The target is small ribosomal subunit protein bS6 from Chloroflexota: MSKNRIYELTVLIHPQLEEDARKQLVEQITKMVSVGEGADEQIAVTHWGSRSMAYEIKNSREAYYVYFEGPMDGSKIREVERQFTYNDDILRYLFVRKED

The starting antibody Fv, with its heavy chain (HC) and light chain (LC) each numbered sequentially: VH: QVQLQQSDAELVKPGASVKISCKASGYTYSIKTIHWVKQKPEQGLEWIGYIVIAYDITKYNEKFKGKATLTADKSSSTAYMQLNSLTSEDSAVYFCKMGILGYWGQGTTLTVSS VL: DIVMTQSQKFMSTSLGNRVSVTCKASQNVGRVLAWFQQKPGQSPKTLIYSTNYRASGVPDRFTGSGSGTDFTLTINNVQSEDLAEYFCQQQYSEPQTFGGGTKLEIK

Structure prediction before any mutation:
Amino acid sequence: MSKNRIYELTVLIHPQLEEDARKQLVEQITKMVSVGEGADEQIAVTHWGSRSMAYEIKNSREAYYVYFEGPMDGSKIREVERQFTYNDDILRYLFVRKED
Amino acid sequence: QVQLQQSDAELVKPGASVKISCKASGYTYSIKTIHWVKQKPEQGLEWIGYIVIAYDITKYNEKFKGKATLTADKSSSTAYMQLNSLTSEDSAVYFCKMGILGYWGQGTTLTVSS
Amino acid sequence: DIVMTQSQKFMSTSLGNRVSVTCKASQNVGRVLAWFQQKPGQSPKTLIYSTNYRASGVPDRFTGSGSGTDFTLTINNVQSEDLAEYFCQQQYSEPQTFGGGTKLEIK
């Protein structure tokens, strides 16, 4: 059985993305990283809000920070990172695997 | 292994302020979210708020705004909670907790003695 | 604020029995629900996170279940060291509120 681990994921979203579209993106991200059916409901999602960045990314010096914590499918992370790289609404991301 | 080491118990007079520390160790990653929780004897637990050390992001339970101030020192991976204008109602054990998954500190007992 | 209710303040059982500690949320919290064990004079210890994931070092006899508003911590084959207070916490929305606790006594 694939070992599911607790991860932290921080995603910096372009601040010009409207609230409804941002909510949809957050739901999509949650499903992309979840272990299986219904597991997206097991990930804690915290909206840290808009904050300034030290330098410009994709023509923005601000980002909307969203933090995810919970069980995620480690086998999906490389593909998820690839998809984030091609998403113009995502300025930056960071996965952190928690120890046990 | 993640460990949270809190500062020692405090005995203080009403009206004083106190600053409780919580040092995180055993991490190789920069993002640390430290939650603070209050427990009075024989009572439940109350969430005070959190601080994200790397970004100095704070969130407070509305009940504790003005009572508690959360700060952090990124270089030492240490979070602080200052409690102001102490009264006997502030006598409690205060815990720090890493993230929502709950690595807990050992607790800091605060006694406010009239 | 989401109110978490543990209707059973006290429970008493015998060694080897199965007990269920219940927790009810005033609003849907998905499955973002944790259980903690606190022995007298100690800090809480995480037992279960995300409804049904056991924390490291927690025996298999502890299981969690539920979704939405109704959650259960089940302790199979109760041991003497399970004498403790058990708290649920919703981690779905801020403020992240705790249940009032359930004290388990063992005979």

All structures and binding effects here are computed, not measured, and may be mistaken.

## Candidate 1

HC I31 packs on target Y67, HC Y50 on T46, and HC I100 on A44 and E69, with a backbone hydrogen bond to E69. What do HC I31L, Y50I and I100W do to the starting design?

Prediction: They destabilize the modelled complex, so the start remains the incumbent. HC L31 keeps Y67, but HC I50 only grazes W48, and HC W100 loses A44 and the hydrogen bond. Tryptophan may be too bulky here.

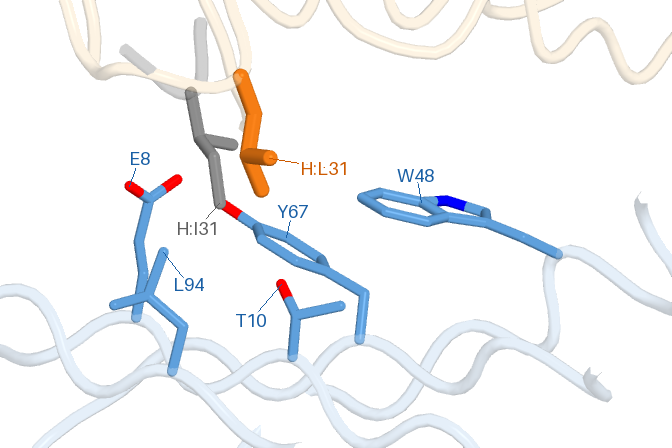
HC I31L near target W48 and Y67, with the old side chain gray, the new one orange and target residues blue. In every panel, a dashed line is a polar contact in that particular model; a bond that most other predictions lack is treated as absent in the text.

## Candidate 2

HC D56 grazes target R51, HC I100 bonds to E69, and LC Y53 rests on P71. How do HC D56E, HC I100P and LC Y53M fare?

Prediction: This candidate is far less likely to bind, by the model, and has no reliable pose. Proline lacks a backbone NH, which may break the bond to E69.

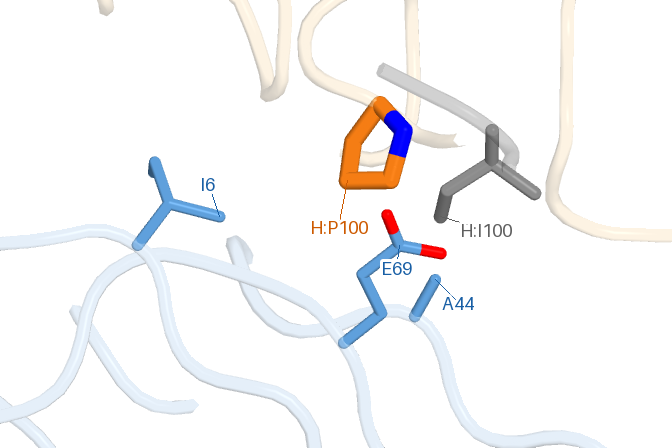
HC I100P overlaid on the incumbent's pose, near target I6, A44 and E69.

## Candidate 3

HC Y27 and LC S56 brush target K98 and D100, respectively. LC S50 hydrogen-bonds to Q42 through both backbone and side chain, and packs on Q42 and P71. What follows from HC Y27K, LC S50P and LC S56Q?

Prediction: The trio is predicted to destabilize the complex. HC K27 and LC Q56 make no lasting contact. LC P50 keeps the packing and backbone bond, but losing the hydroxyl's bond probably hurts.

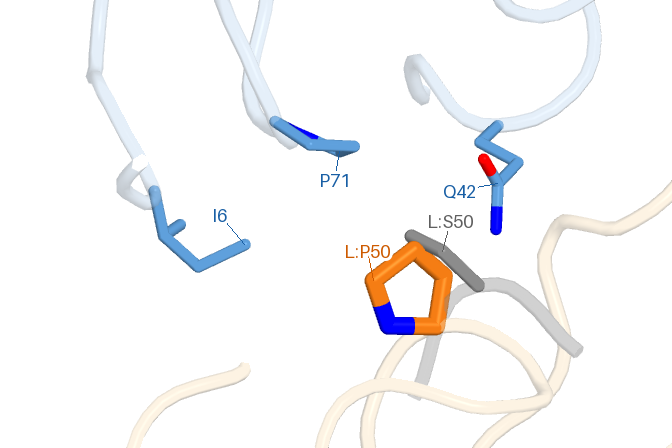
LC S50P beside target I6, Q42 and P71.

## Candidate 4

HC L101 packs on target I6 and E69, while HC Y103 skims E99. What about HC L101V with Y103K?

Prediction: The pair is more likely to bind, by the model, and becomes the incumbent. HC V101 packs on I6 and K98, and HC K103 grazes D100. Lysine may suit this acidic tail, but neither mutation is tested alone.

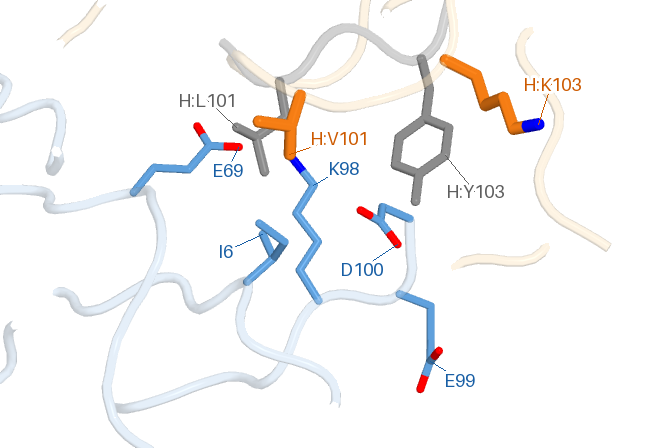
HC L101V and Y103K near target I6, E69, K98 and D100.

## Candidate 5

HC V52 lies against target W48, and LC Y53 against Q42 and P71. How does the complex respond to HC V52N and LC Y53R?

Prediction: It is strongly destabilized in the model, with no dependable pose. Polar replacements probably pack poorly on the rings of W48 and P71.

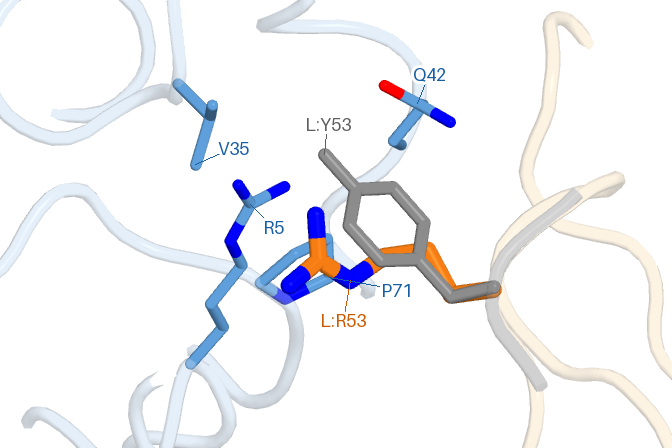
LC Y53R overlaid on the incumbent's pose, near target Q42 and P71.

## Candidate 6

HC G99 lightly touches target E69 and K98, and LC S50 bonds to Q42. What happens with HC G99K and LC S50L?

Prediction: Binding becomes far less likely, by the model, which cannot place the antibody with confidence. Both larger side chains may crowd the interface, and leucine has no hydroxyl for Q42.

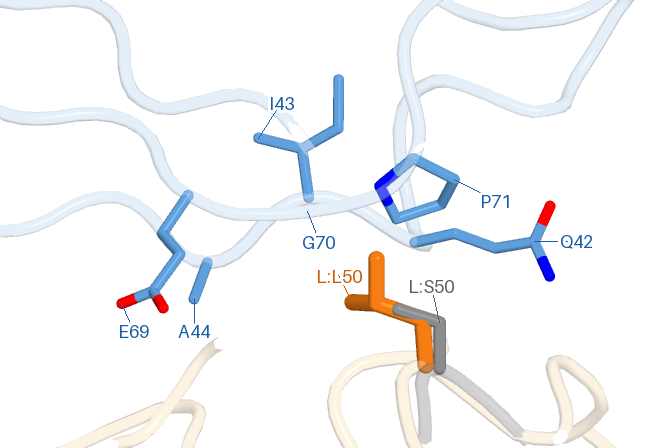
LC S50L overlaid on the incumbent's pose, near target Q42 and P71.

## Candidate 7

HC I100 packs on and bonds to target E69, HC K103 grazes D100, and LC G30 grazes E41. What is the effect of HC I100H, HC K103Y and LC G30R?

Prediction: Together they are predicted to stabilize the complex, and all are carried forward. HC H100 adds A44 packing and a side-chain hydrogen bond to E69. The restored HC Y103 packs on and bonds to D100, and LC R30 lies on E41. Polar partners plausibly suit these acidic residues.

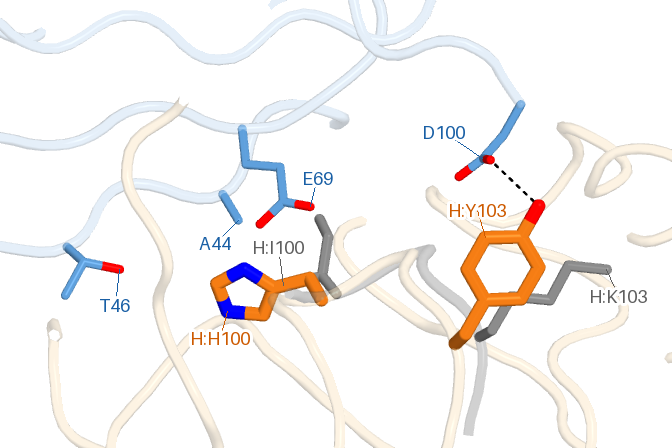
HC I100H and K103Y with target A44, E69 and D100.

## Candidate 8

HC H100 packs on target A44 and E69, bonding to E69 through backbone and side chain. What does HC H100I do alone?

Prediction: Modelled binding is about unchanged, and the incumbent keeps histidine. HC I100 retains only its E69 packing and backbone bond, and HC Y50 loses T46. The previous gain therefore probably owes more to HC Y103 or LC R30.

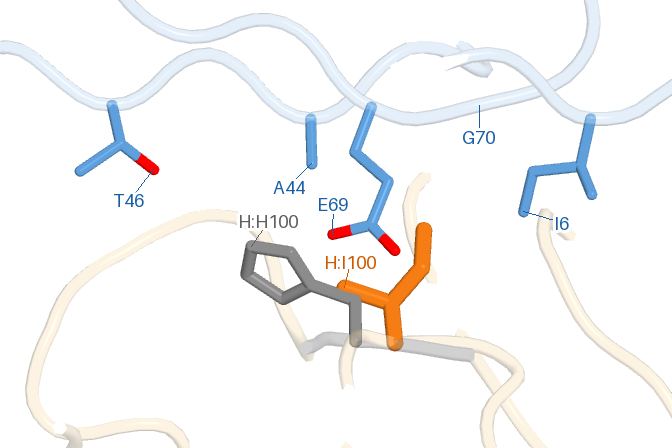
HC H100I near target A44, T46 and E69.

## Candidate 9

HC Y29 skims target V96, HC S30 skims E8 and V96, and LC R30 packs on E41. Where do HC Y29P, HC S30G and LC R30Y lead?

Prediction: The model finds this candidate much less likely to bind. HC P29 packs on V96, HC G30 and LC Y30 keep the old contacts, and HC H100 loses A44. These shifts hardly explain the drop; altered loop shape or the lost charge beside E41 might.

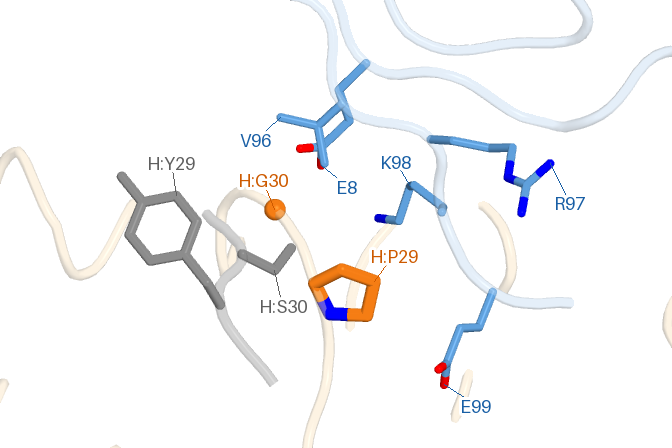
HC Y29P and S30G near target E8 and V96, with the old binder overlaid on the new pose.

## Candidate 10

HC I31 now packs on target W48. How does HC I31P compare?

Prediction: This single mutation is predicted to stabilize the complex and joins the incumbent. HC P31 also packs on W48, so contacts do not explain the gain. Proline may hold the loop in a favorable shape.

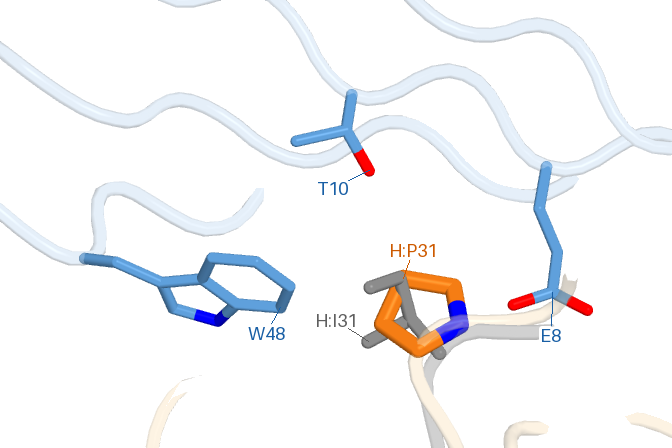
HC I31P near target E8, T10 and W48.

## Candidate 11

HC S30 hydrogen-bonds to target E8, HC I57 packs on W48 and R51, and LC N52 bonds to Q42. What comes of HC S30R, HC I57D and LC N52L?

Prediction: They greatly destabilize the modelled complex, leaving no trustworthy pose. Aspartate is probably a poor neighbor for the W48 ring, and the other mutations put two hydrogen bonds at risk.

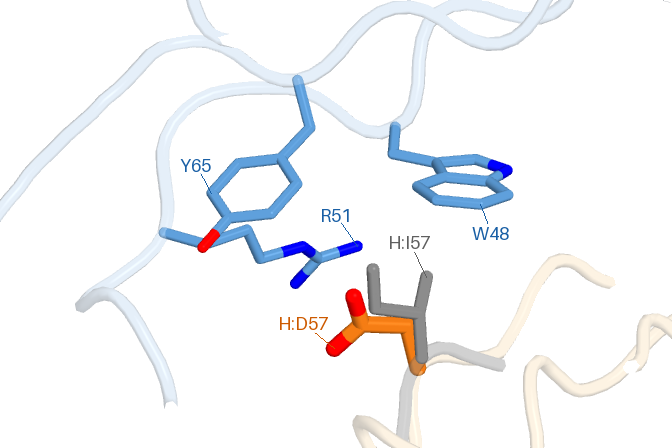
HC I57D beside target W48, R51 and Y65.

## Candidate 12

HC T33 brushes target W48 and Y67, and LC Q91 brushes A44. HC V101 packs on I6, with backbone bonds to E69 and K98. How do HC T33L, HC V101F and LC Q91V perform?

Prediction: By the model, the result is more likely to bind, and it becomes the incumbent. HC L33 packs on Y67, and HC F101 spans I6, A44 and E69, keeping the E69 bond. LC V91 still only brushes A44, while HC Y27 gains E8 and V96 contacts. Fuller nonpolar packing is a likely reason, though no mutation is isolated.

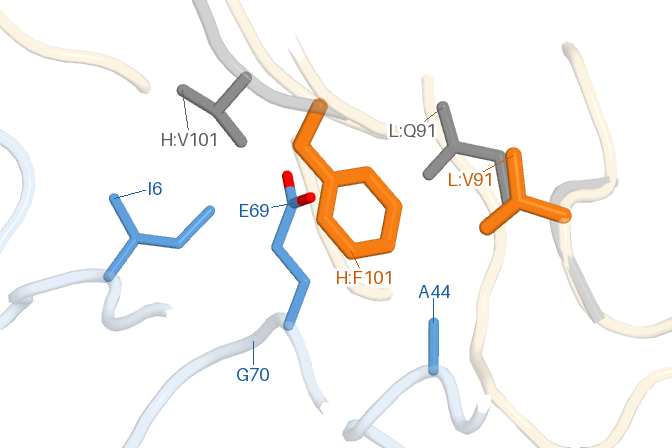
HC V101F and LC Q91V near target I6, A44 and E69.

## Candidate 13

HC G99 sits lightly against target Y67, E69 and K98. What does HC G99I change?

Prediction: Isoleucine is predicted to destabilize the complex. It packs on E69 and K98, but HC F101 loses I6. A side chain here seems to displace a more useful neighbor.

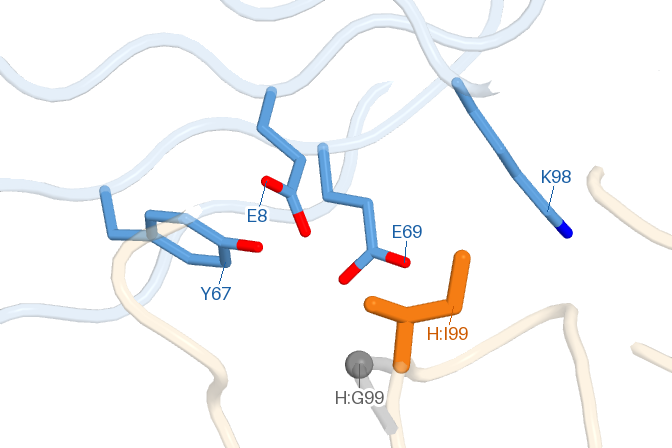
HC G99I among target Y67, E69 and K98.

## Candidate 14

HC G99 and G102 both graze target E69 and K98, while HC F101 covers I6, A44 and E69. What do HC G99V, F101G and G102P bring?

Prediction: The complex is severely destabilized in the model. HC V99 packs on E69 and LC R30 gains a salt bridge to D40, but HC G101 and P102 make no stable contact, and HC Y27 leaves E8 and V96. Losing the ring and reshaping the loop probably both matter.

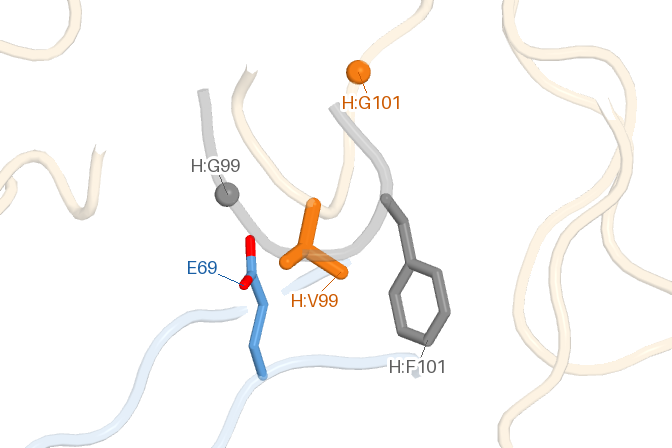
HC F101G and G99V near target E69, with the old binder overlaid on the new pose.

## Candidate 15

HC Y55 packs on target W48 and Y65, with a backbone bond to R51. HC F101 covers I6, A44 and E69, and LC E94 skims T46. What about HC Y55E, HC F101L and LC E94N?

Prediction: This combination is far less likely to bind, by the model. HC E55 adds a salt bridge to R51 but gives up its packing. HC L101 only grazes E69, LC N94 has no steady partner, and HC Y27 loses its packing. The new charge pair apparently cannot offset these losses.

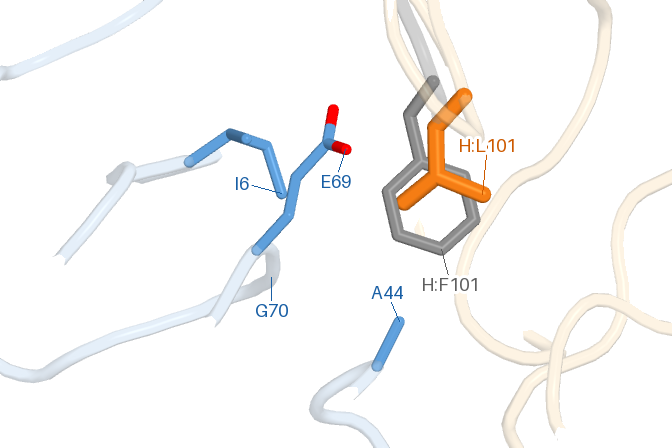
HC F101L near target I6, A44 and E69.

## Candidate 16

HC Y29 brushes target L94 and V96, HC V52 packs on W48, and HC Y55 contacts W48, Y65 and R51. How do HC Y29W, V52I and Y55L fare?

Prediction: Destabilization is the predicted result. HC W29 packs on L94 and V96, and HC I52 and L55 keep the old packing, but the R51 bond from HC position 55 disappears. HC Y27 loses E8 and V96, perhaps displaced by the tryptophan.

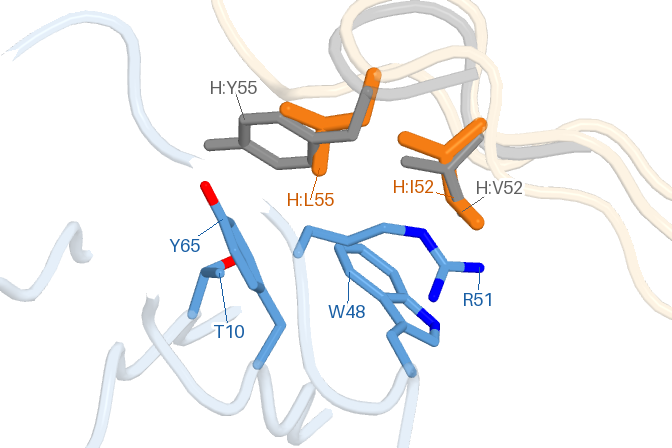
HC Y55L and V52I near target W48, R51 and Y65.

## Candidate 17

HC D56 bonds through its backbone to target R51, and HC Y103 bonds to the backbone of E99. What follows from HC D56E and Y103L?

Prediction: The candidate is about as likely to bind, by the model, and the incumbent stays. Both bonds vanish, and HC Y27 loses V96, so these contacts appear dispensable here.

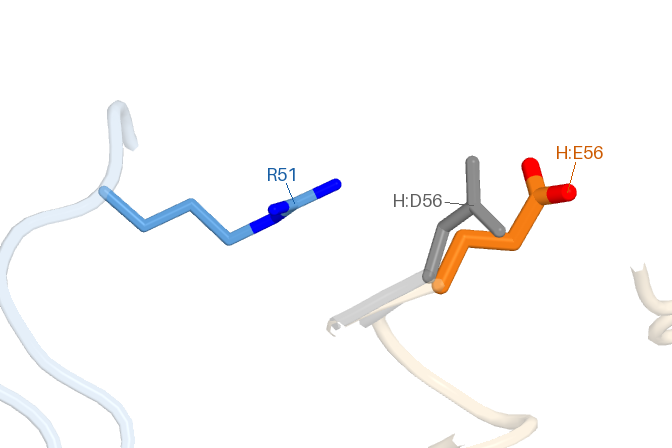
HC D56E beside target R51.

## Candidate 18

HC S30 bonds to target E8, HC Y50 packs on T46 and W48, and LC V91 grazes A44. What do HC S30G, HC Y50K and LC V91R do?

Prediction: They are predicted to destabilize the complex greatly. HC K50 bonds to T46 and packs on W48, LC R91 still grazes A44, and LC R30 pairs with D40. However, both HC G30 and HC Y27 lose E8, which probably hurts, as may the two added charges.

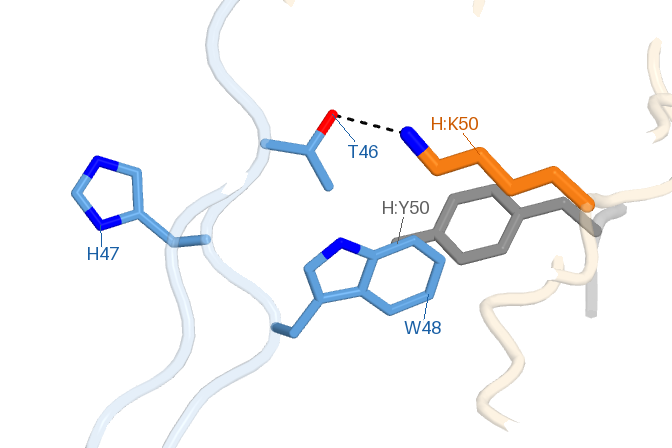
HC Y50K near target T46, H47 and W48.

## What the target wants

Candidate 12 is the best overall. By the model, it is far more likely to bind than the start, and its pose is confident. It carries HC I31P, T33L, I100H and L101F, plus LC G30R and Q91V.

Its sequence: VH: QVQLQQSDAELVKPGASVKISCKASGYTYSPKLIHWVKQKPEQGLEWIGYIVIAYDITKYNEKFKGKATLTADKSSSTAYMQLNSLTSEDSAVYFCKMGHFGYWGQGTTLTVSS VL: DIVMTQSQKFMSTSLGNRVSVTCKASQNVRRVLAWFQQKPGQSPKTLIYSTNYRASGVPDRFTGSGSGTDFTLTINNVQSEDLAEYFCQQVYSEPQTFGGGTKLEIK

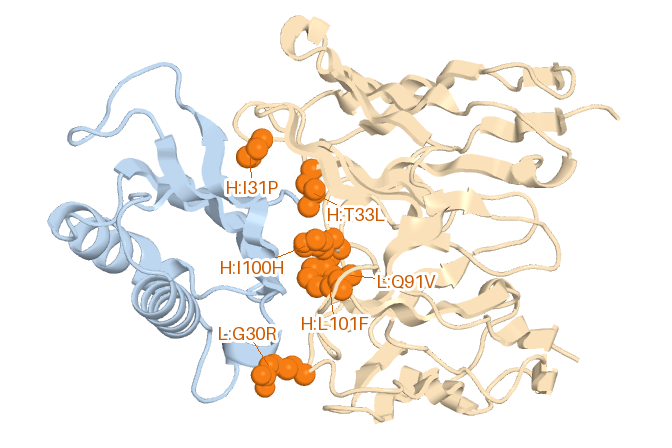
The final complex, with the target pale blue, the binder pale orange and side chains that differ from the start as orange spheres.

The predictions favor nonpolar or aromatic cover for target W48, Y65 and Y67, supplied by HC P31, L33, Y50, V52, Y55 and I57. Around target I6, A44 and E69, they favor HC F101, histidine or isoleucine at HC 100 with its backbone bond intact, and glycine at HC 99.

The polar sites appear to want hydrogen-bond partners: HC Y27 and S30 for target E8, and LC S50 and N52 for Q42. LC R30 beside E41 and LC Y53 on P71 complete the favored arrangement.

The model argues against charges in place of the packing on target W48, a side chain at HC 99, proline or tryptophan at HC 100, and loss of the LC S50 hydroxyl. Only HC I31P, H100I and G99I are tested singly, so the other preferences are inferred from combined mutations.